# Reading a minibinder's interface with a HigA antitoxin

The starting design was a 66-residue minibinder that laid two helices against a bacterial addiction module antidote protein of the HigA family.

Target sequence: MRIPTHPGLVIKEELQARNMSANQLARELGVPANRISEIIRGRRRVTAETALRLATYYGNSPEFWMRLQMNHDLGRAAAEHGKEIKRGVHKAA

Starting design: HMTDGERDLVFARRMLQMLKRKIAKAGGAEKKHLQNIHERFANVYEELLADEGLTDAEVAVLQAQQ

Structure prediction before any mutation:
């Protein structure tokens, strides 16, 4: 089962394309310096508040960022727990 | 002005283009890794196209206007 791309990878690629550091983006977004680097490394989730800041900066929607985070979270949970869930939880009648 | 959905499509399309360029330059395990990322992100793009009722060609026109 493949785990969908974490939104941090999209941010990493945007920074590389723009020749920007994570610290520069954090300053542009008005967030603590380590927030962006932790998201890029996949150690921190994109919250709705961060999604709003990213969307404002990049000119896309906050839903874009939240969709990436949601897909990653579900993919990870399915990979970690999927067999257990399918064995123990049955479709409602 | 573009809608939020149109902006998302242009943003995603540009990202797919950047990934394809990186794939073209890569070899070995890095290339395979990038191809997997591209495939997963292409699925997101296809979902966005369906949500907006737009084709890739229509998004290409929107992107060219930026």
């Amino acid at each position: 089962m493949r785990i969908p791309t974490h939104p941090g990878l999209v941010i990493k690629e945007e920074l590389q394309a723009r020749n920007m550091s994570a610290n520069q983006l954090a300053r542009e977004l008005g967030v603590p310096a380590n927030r962006i680097s932790e998201i890029i490394r996949g150690r921190r989730r994109v919250t709705a508040e961060t999604a709003l800041r990213l969307a404002t900066y990049y000119g896309n929607s906050p839903e874009f960022w939240m969709r990436l985070q949601m897909n990653h979270d579900l993919g990870r949970a399915a990979a970690e727990h999927g067999k257990e869930i399918k064995r123990g939880v049955h479709k409602a009648a | 002005h573009m809608t939020d959905g149109e902006r998302d499509l242009v943003f995603a399309r540009r990202m797919l283009q950047m990934l394809k360029r990186k794939i073209a330059k890569a070899g070995g395990a890095e290339k395979k890794h990038l191809q997997n990322i591209h495939e997963r992100f292409a699925n997101v793009y296809e979902e966005l196209l369906a949500d907006e009722g737009l084709t890739d060609a229509e998004v290409a026109v929107l992107q060219a206007q930026q």

On the binder's first helix, Asp8 hydrogen-bonded to target Ser61, Phe11 sat among target Tyr58, Phe64 and Trp65, and Met15, Met18 and Lys22 followed the target helix from Val10 to Ala17. On the second helix, Phe41 met target Val10, Phe64 and Leu68, while Asp51 paired with target Arg67.

All structures here were modelled, so every effect on binding is a prediction, not a measurement. Each variant was built from and compared with the best design so far, called the baseline.

## 1. Asp8Leu

Leucine replaced binder Asp8, which had hydrogen-bonded to the backbone and side chain of target Ser61 and touched Phe64. The edit was predicted to diminish binding sharply, and no reliable bound arrangement emerged. Leucine is similar in size but nonpolar, so the site probably depended on the carboxylate's chemistry.

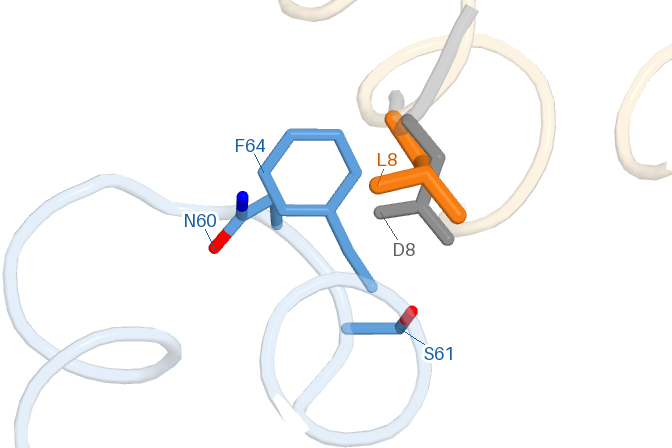
Asp8Leu beside target Asn60, Ser61 and Phe64, with the old side chain gray, the new one orange and target residues blue. Each close-up shows one of several predicted models, with close polar atoms joined by dashes; the discussion ignores those that don't recur across predictions.

## 2. Asp8Met

The same aspartate, the partner of target Ser61, next became methionine. This was expected to reduce affinity, and Asp8 stayed. The binder's placement was uncertain, but a flexible, nonpolar chain was apparently no substitute for the acid either.

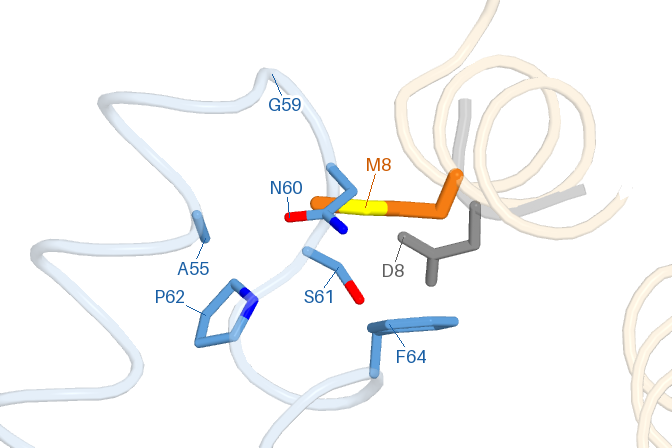
Asp8Met laid onto the baseline's pose, near target Asn60, Ser61 and Phe64.

## 3. Met15Lys, Lys22Gly and Phe41Leu

Three binder residues changed together. Met15 had contacted target Val10, Glu13 and Glu14; Lys22 had bonded with target Glu13 and Gln16; and Phe41 had rested against target Val10, Phe64 and Leu68.

The combination was predicted to destabilize the complex and was dropped. It gave no dependable pose. Lost hydrophobic contact, a missing salt bridge or glycine's tendency to loosen helices could each have contributed.

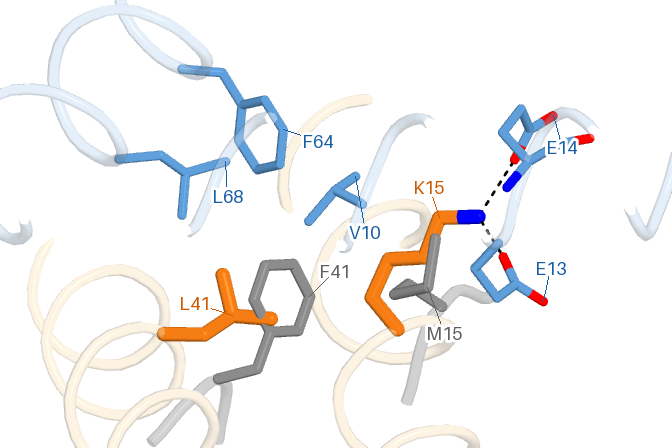
Met15Lys and Phe41Leu with target Val10, Glu13, Glu14, Phe64 and Leu68.

## 4. Met18Arg

Binder Met18, which had leaned on target Ala17, became arginine. A large boost in binding was predicted, and this variant became the baseline.

The arginine kept the Ala17 contact and formed a salt bridge with target Glu14. Binder Arg14 gave up its own bridge to Glu14 and no longer sat close to the target's like-charged Arg18, while binder Phe11 lost contact with target Val10. In this background, the gain may have come from pairing Glu14 with less repulsion nearby.

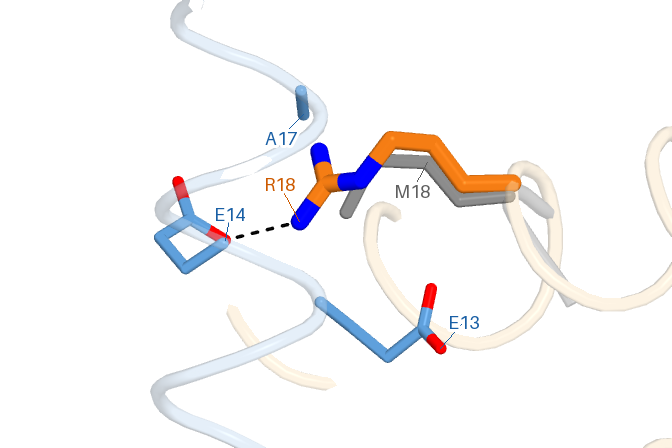
Met18Arg with target Glu13, Glu14 and Ala17.

## 5. Arg7Met, Phe11Arg and Phe41Tyr

Before these edits, binder Arg7 had only grazed target Gly59, Phe11 had nestled among target Glu14, Tyr58, Asn60, Phe64 and Trp65, and Phe41 had touched target Val10 and Phe64. Together the edits were expected to hurt badly, and none was kept.

The variant could not be placed reliably. Burying a charge and a hydroxyl on a largely hydrophobic surface was plausibly costly, though the individual effects could not be separated.

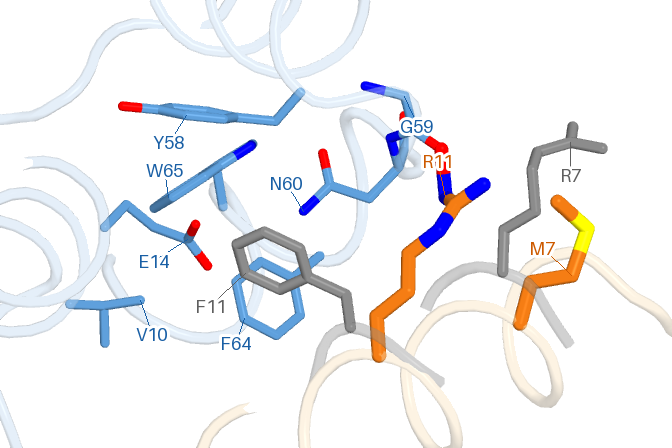
Phe11Arg and Arg7Met near target Tyr58, Gly59, Phe64 and Trp65.

## 6. Leu19His

Histidine took the place of binder Leu19, which had lain against target Glu13. The edit was expected to enhance affinity and was carried forward.

His19 itself only brushed Glu13, but other contacts shifted. Binder Phe11 regained target Val10, and binder Phe41 traded target Phe64 for Leu9 and Glu13, while binder Met15 and Arg40 lost some contact. A polar residue may suit the neighborhood of a glutamate better, although the contacts offered no clear explanation.

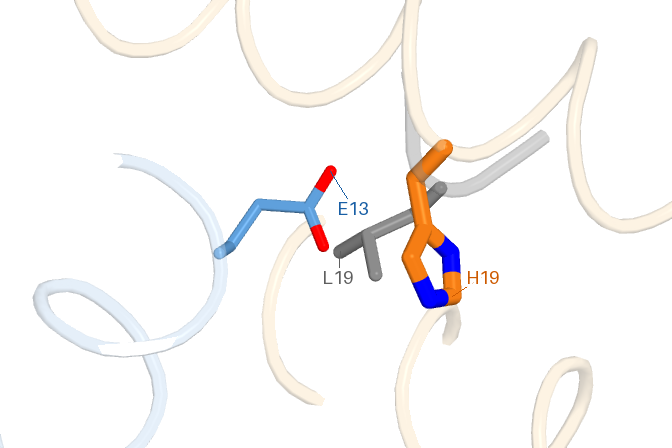
Leu19His beside target Glu13.

## 7. Met15Asn

Binder Met15, then covering target Val10 and Glu13, was changed to asparagine. The variant was predicted to destabilize the complex severely, so methionine remained.

Asn15 made only glancing contact with target Val10, Glu13 and Glu14. It was probably too short and polar to cover the valine and the nonpolar stem of Glu13.

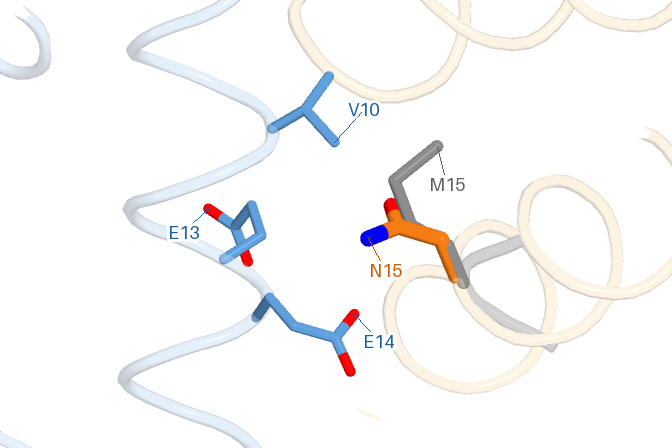
Met15Asn with target Val10, Glu13 and Glu14.

## 8. Glu47Asn

This edit put asparagine at binder Glu47, which had formed a salt bridge with target Arg67 and a hydrogen bond with Asn71. Predicted binding was essentially unchanged, and the baseline stood.

Asn47 held no steady contact with the target. The lost bonds may have been worth little because water competes well for exposed polar groups.

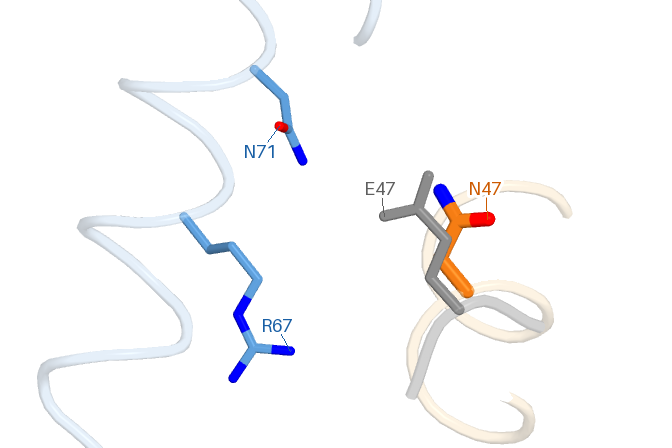
Glu47Asn with target Arg67 and Asn71.

## 9. Asp8Asn

Binder Asp8, still hydrogen-bonded to target Ser61 and touching Phe64, was exchanged for its neutral amide counterpart. Affinity was expected to be greatly reduced, and the edit was discarded.

Asn8 kept both hydrogen bonds and the Phe64 contact, so the contacts alone did not explain the loss. Taken with the leucine and methionine variants, it suggested that the charge mattered, perhaps because a carboxylate accepts stronger hydrogen bonds than an amide.

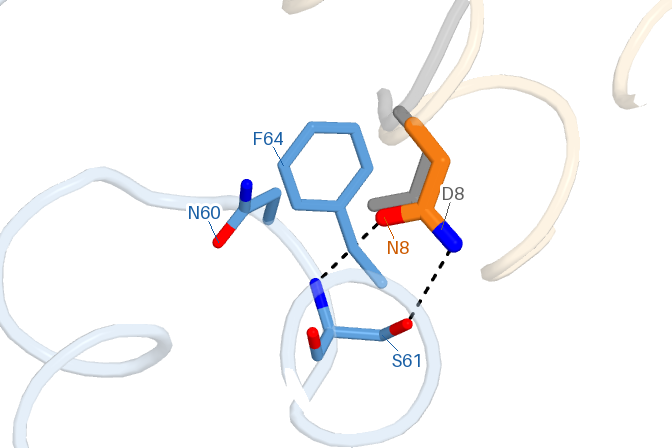
Asp8Asn with target Asn60, Ser61 and Phe64.

## 10. Phe41Asn

Asparagine replaced binder Phe41, whose ring had lain against target Leu9, Val10 and Glu13 in this baseline. The edit was predicted to diminish binding steeply and was not retained.

No trustworthy pose resulted. A small polar side chain would likely leave the hydrophobic surface around target Val10 poorly covered.

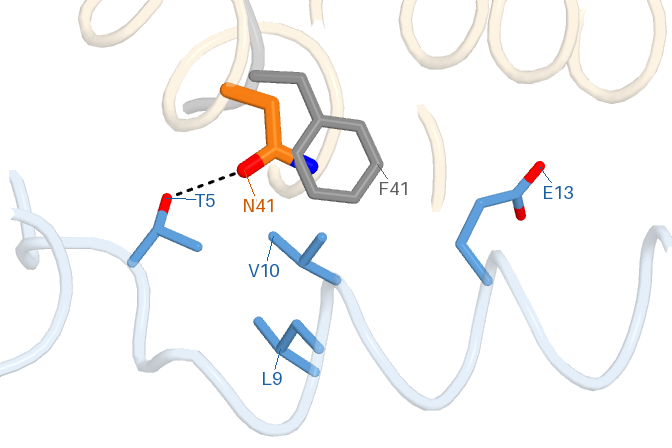
Phe41Asn with target Thr5, Leu9, Val10 and Glu13.

## 11. Arg18Lys, Lys22Gln and Asp51Trp

Each edited binder residue had formed a salt bridge: Arg18 with target Glu14, Lys22 with target Glu13, and Asp51 with target Arg67. The first two had also reached target Ala17 and Gln16, respectively. The set was expected to hurt greatly, leaving the baseline in place.

The bound arrangement was unresolved. Removing two charges while adding a bulky tryptophan may have been responsible, but no single edit could be blamed.

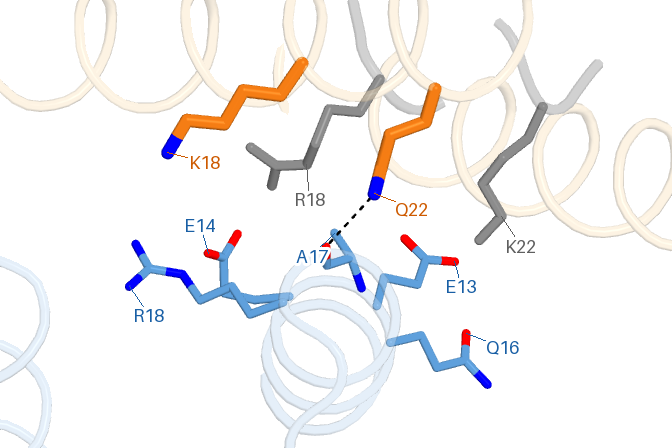
Arg18Lys and Lys22Gln with target Glu13, Glu14, Gln16 and Ala17.

## 12. Met15Phe, Arg40Asp and Asp51Glu

These edits spanned both binder helices. Met15 had touched target Val10 and Glu13, Arg40 had rested on target Thr5, and Asp51 had paired with target Arg67. The variant was predicted to stabilize the complex, and all three edits entered the baseline.

Phe15 and Glu51 kept their predecessors' partners. Asp40 formed a salt bridge with target Arg2, touched Pro4 and hydrogen-bonded to the backbone and side chain of Thr5. Binder Asn36 and His19 gained hydrogen bonds to target Arg2 and Glu13, respectively, while binder Phe11 and Phe41 shed some hydrophobic contact. An acid plausibly suited the surroundings of target Arg2 better than another arginine did, but that edit was never tested alone.

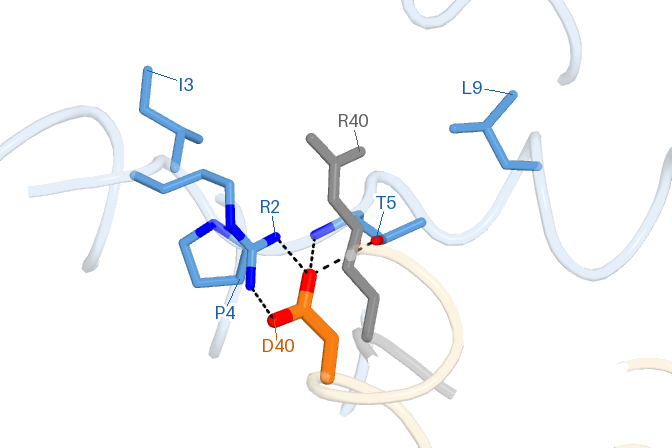
Arg40Asp with target Arg2, Pro4 and Thr5.

## 13. Asp4Tyr

Binder Asp4, in contact with target Ser61, became tyrosine. Little change in affinity was expected, and the aspartate stayed.

Tyr4 reached target Asn60 as well as Ser61, while binder His19 lost some contact with target Glu13. Extra bulk at this edge of the interface seemed to offer no net benefit.

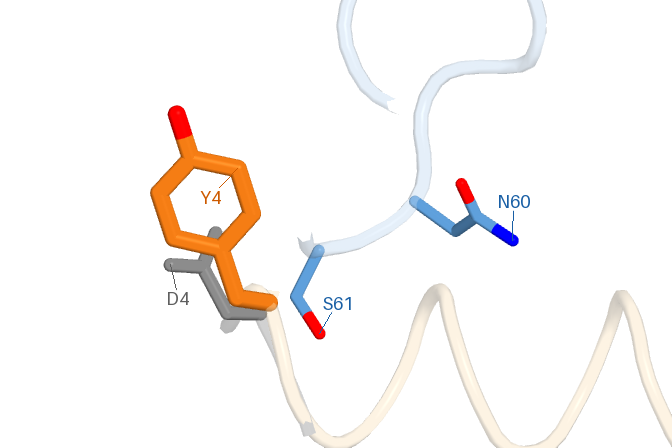
Asp4Tyr with target Asn60 and Ser61.

## 14. Phe11Ile

Isoleucine replaced binder Phe11, which had contacted target Glu14, Tyr58, Asn60, Phe64 and Trp65. The edit was expected neither to help nor to hurt appreciably, so it was not adopted.

Ile11 kept Glu14, Asn60 and Phe64, and binder Asp4, Arg7 and Asp8 all picked up contacts with target Asn60. Binder Arg18 lost its salt bridge and His19 its hydrogen bond. A smaller hydrophobic residue apparently sufficed, perhaps because the new loop contacts offset the losses.

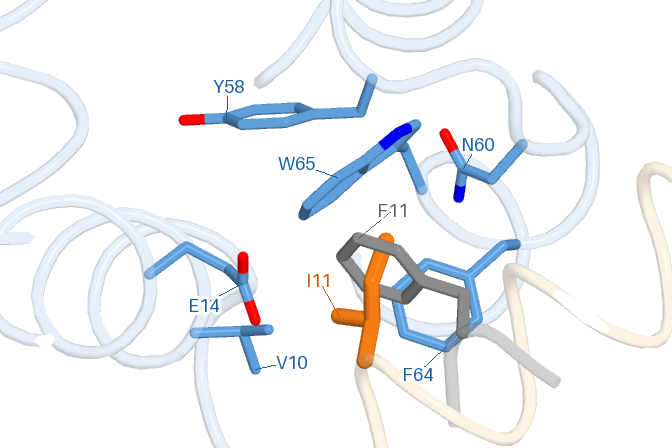
Phe11Ile with target Glu14, Tyr58, Asn60, Phe64 and Trp65.

## 15. Glu39Asp

Binder Glu39, a salt-bridge partner of target Arg2, was shortened to aspartate. The complex was predicted to be about as stable as before, and the baseline was retained.

Asp39 had no lasting target contact. With binder Asp40 also paired to Arg2, the bridge from position 39 may have been redundant.

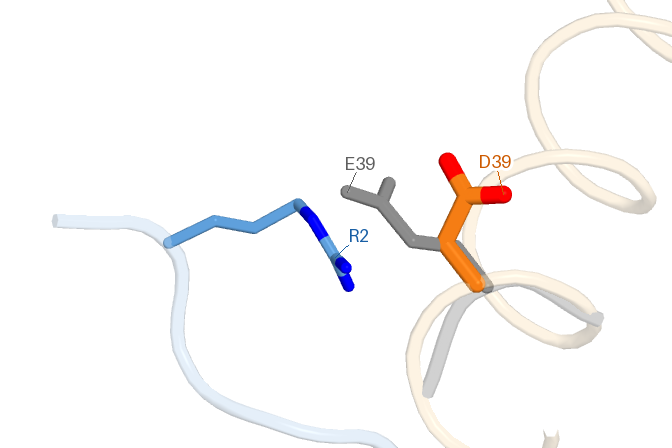
Glu39Asp beside target Arg2.

## 16. Phe41Met

Methionine replaced binder Phe41, which by then touched target Val10, Phe64 and Leu68. This edit was predicted to boost binding and joined the baseline.

Met41 kept Val10 and Phe64, but both it and binder Val44 lost target Leu68, and binder His19 lost its hydrogen bond to target Glu13. Added contacts therefore did not account for the gain. A flexible hydrophobic chain may have fitted more comfortably than a rigid ring, while supplying coverage that asparagine could not.

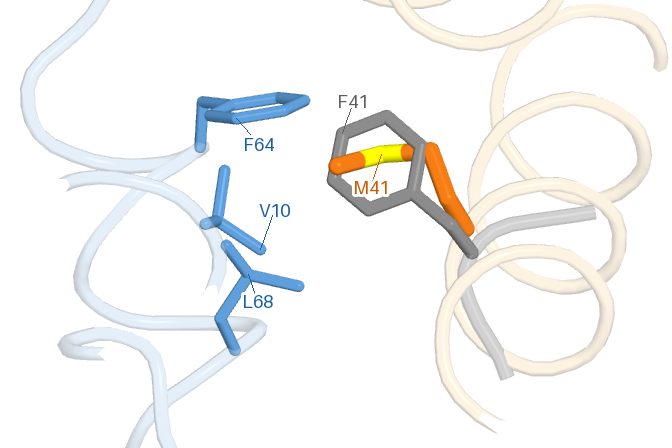
Phe41Met with target Val10, Phe64 and Leu68.

## 17. Arg18Met

Binder Arg18, which had bridged to target Glu14 and touched Ala17, was returned to methionine. Expected affinity stayed about level, and arginine was kept.

Met18 made no steady target contact. Binder Arg14 again approached the target's Arg18, and binder His19 recovered its hydrogen bond to target Glu13. The contrast with variant 4 suggested that the intervening edits had made the interface less dependent on this arginine.

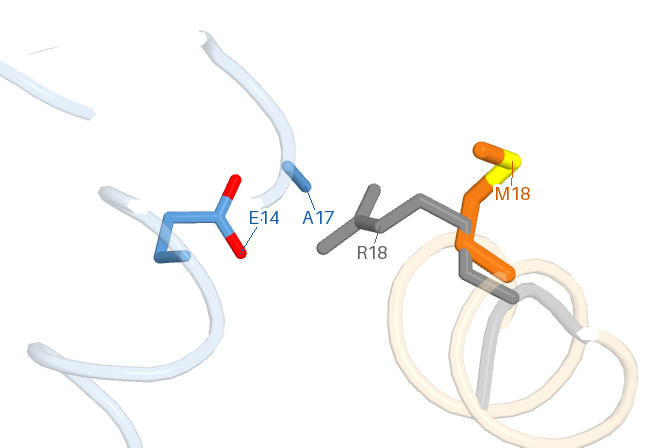
Arg18Met with target Glu14 and Ala17.

## The final design and what the target wants

The best design overall was variant 16: HMTDGERDLVFARRFLQRHKRKIAKAGGAEKKHLQNIHEDMANVYEELLAEEGLTDAEVAVLQAQQ

It carried Met15Phe, Met18Arg, Leu19His, Arg40Asp, Phe41Met and Asp51Glu. Together these were expected to enhance affinity greatly over the start, and the interface was modelled with confidence.

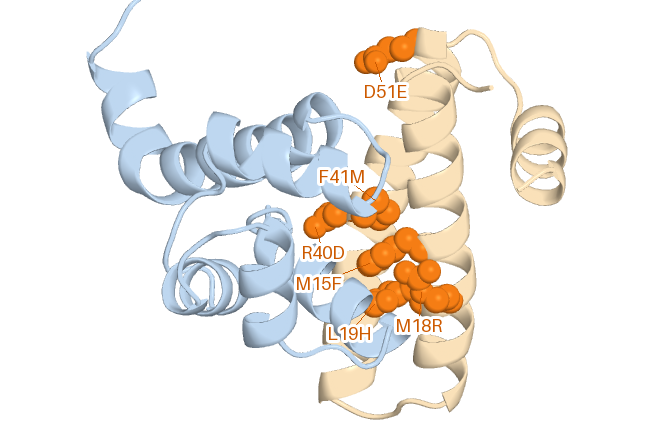
The final complex, with the target pale blue, the binder pale orange and side chains that differ from the start as orange spheres.

The predictions favored a polar anchor beside a hydrophobic center. The anchor was aspartate at binder position 8, facing target Ser61, where even asparagine fell far short. The center, over target Val10 and Phe64, called for phenylalanine or isoleucine at binder position 11, methionine or phenylalanine at 15, and methionine ahead of phenylalanine at 41.

Around that center, the predictions favored binder His19 near target Glu13 and binder Arg18 near target Glu14, though the arginine's value depended on the background. Binder Lys22 and acids at 40 and 51 complemented nearby target charges, with support only from combined edits. Binder positions 4, 39 and 47 tolerated the substitutions tried.

The predictions argued most clearly against replacing binder Asp8 or putting a small polar residue at 15 or 41. Less directly, they also discouraged placing a positive charge in the hydrophobic center.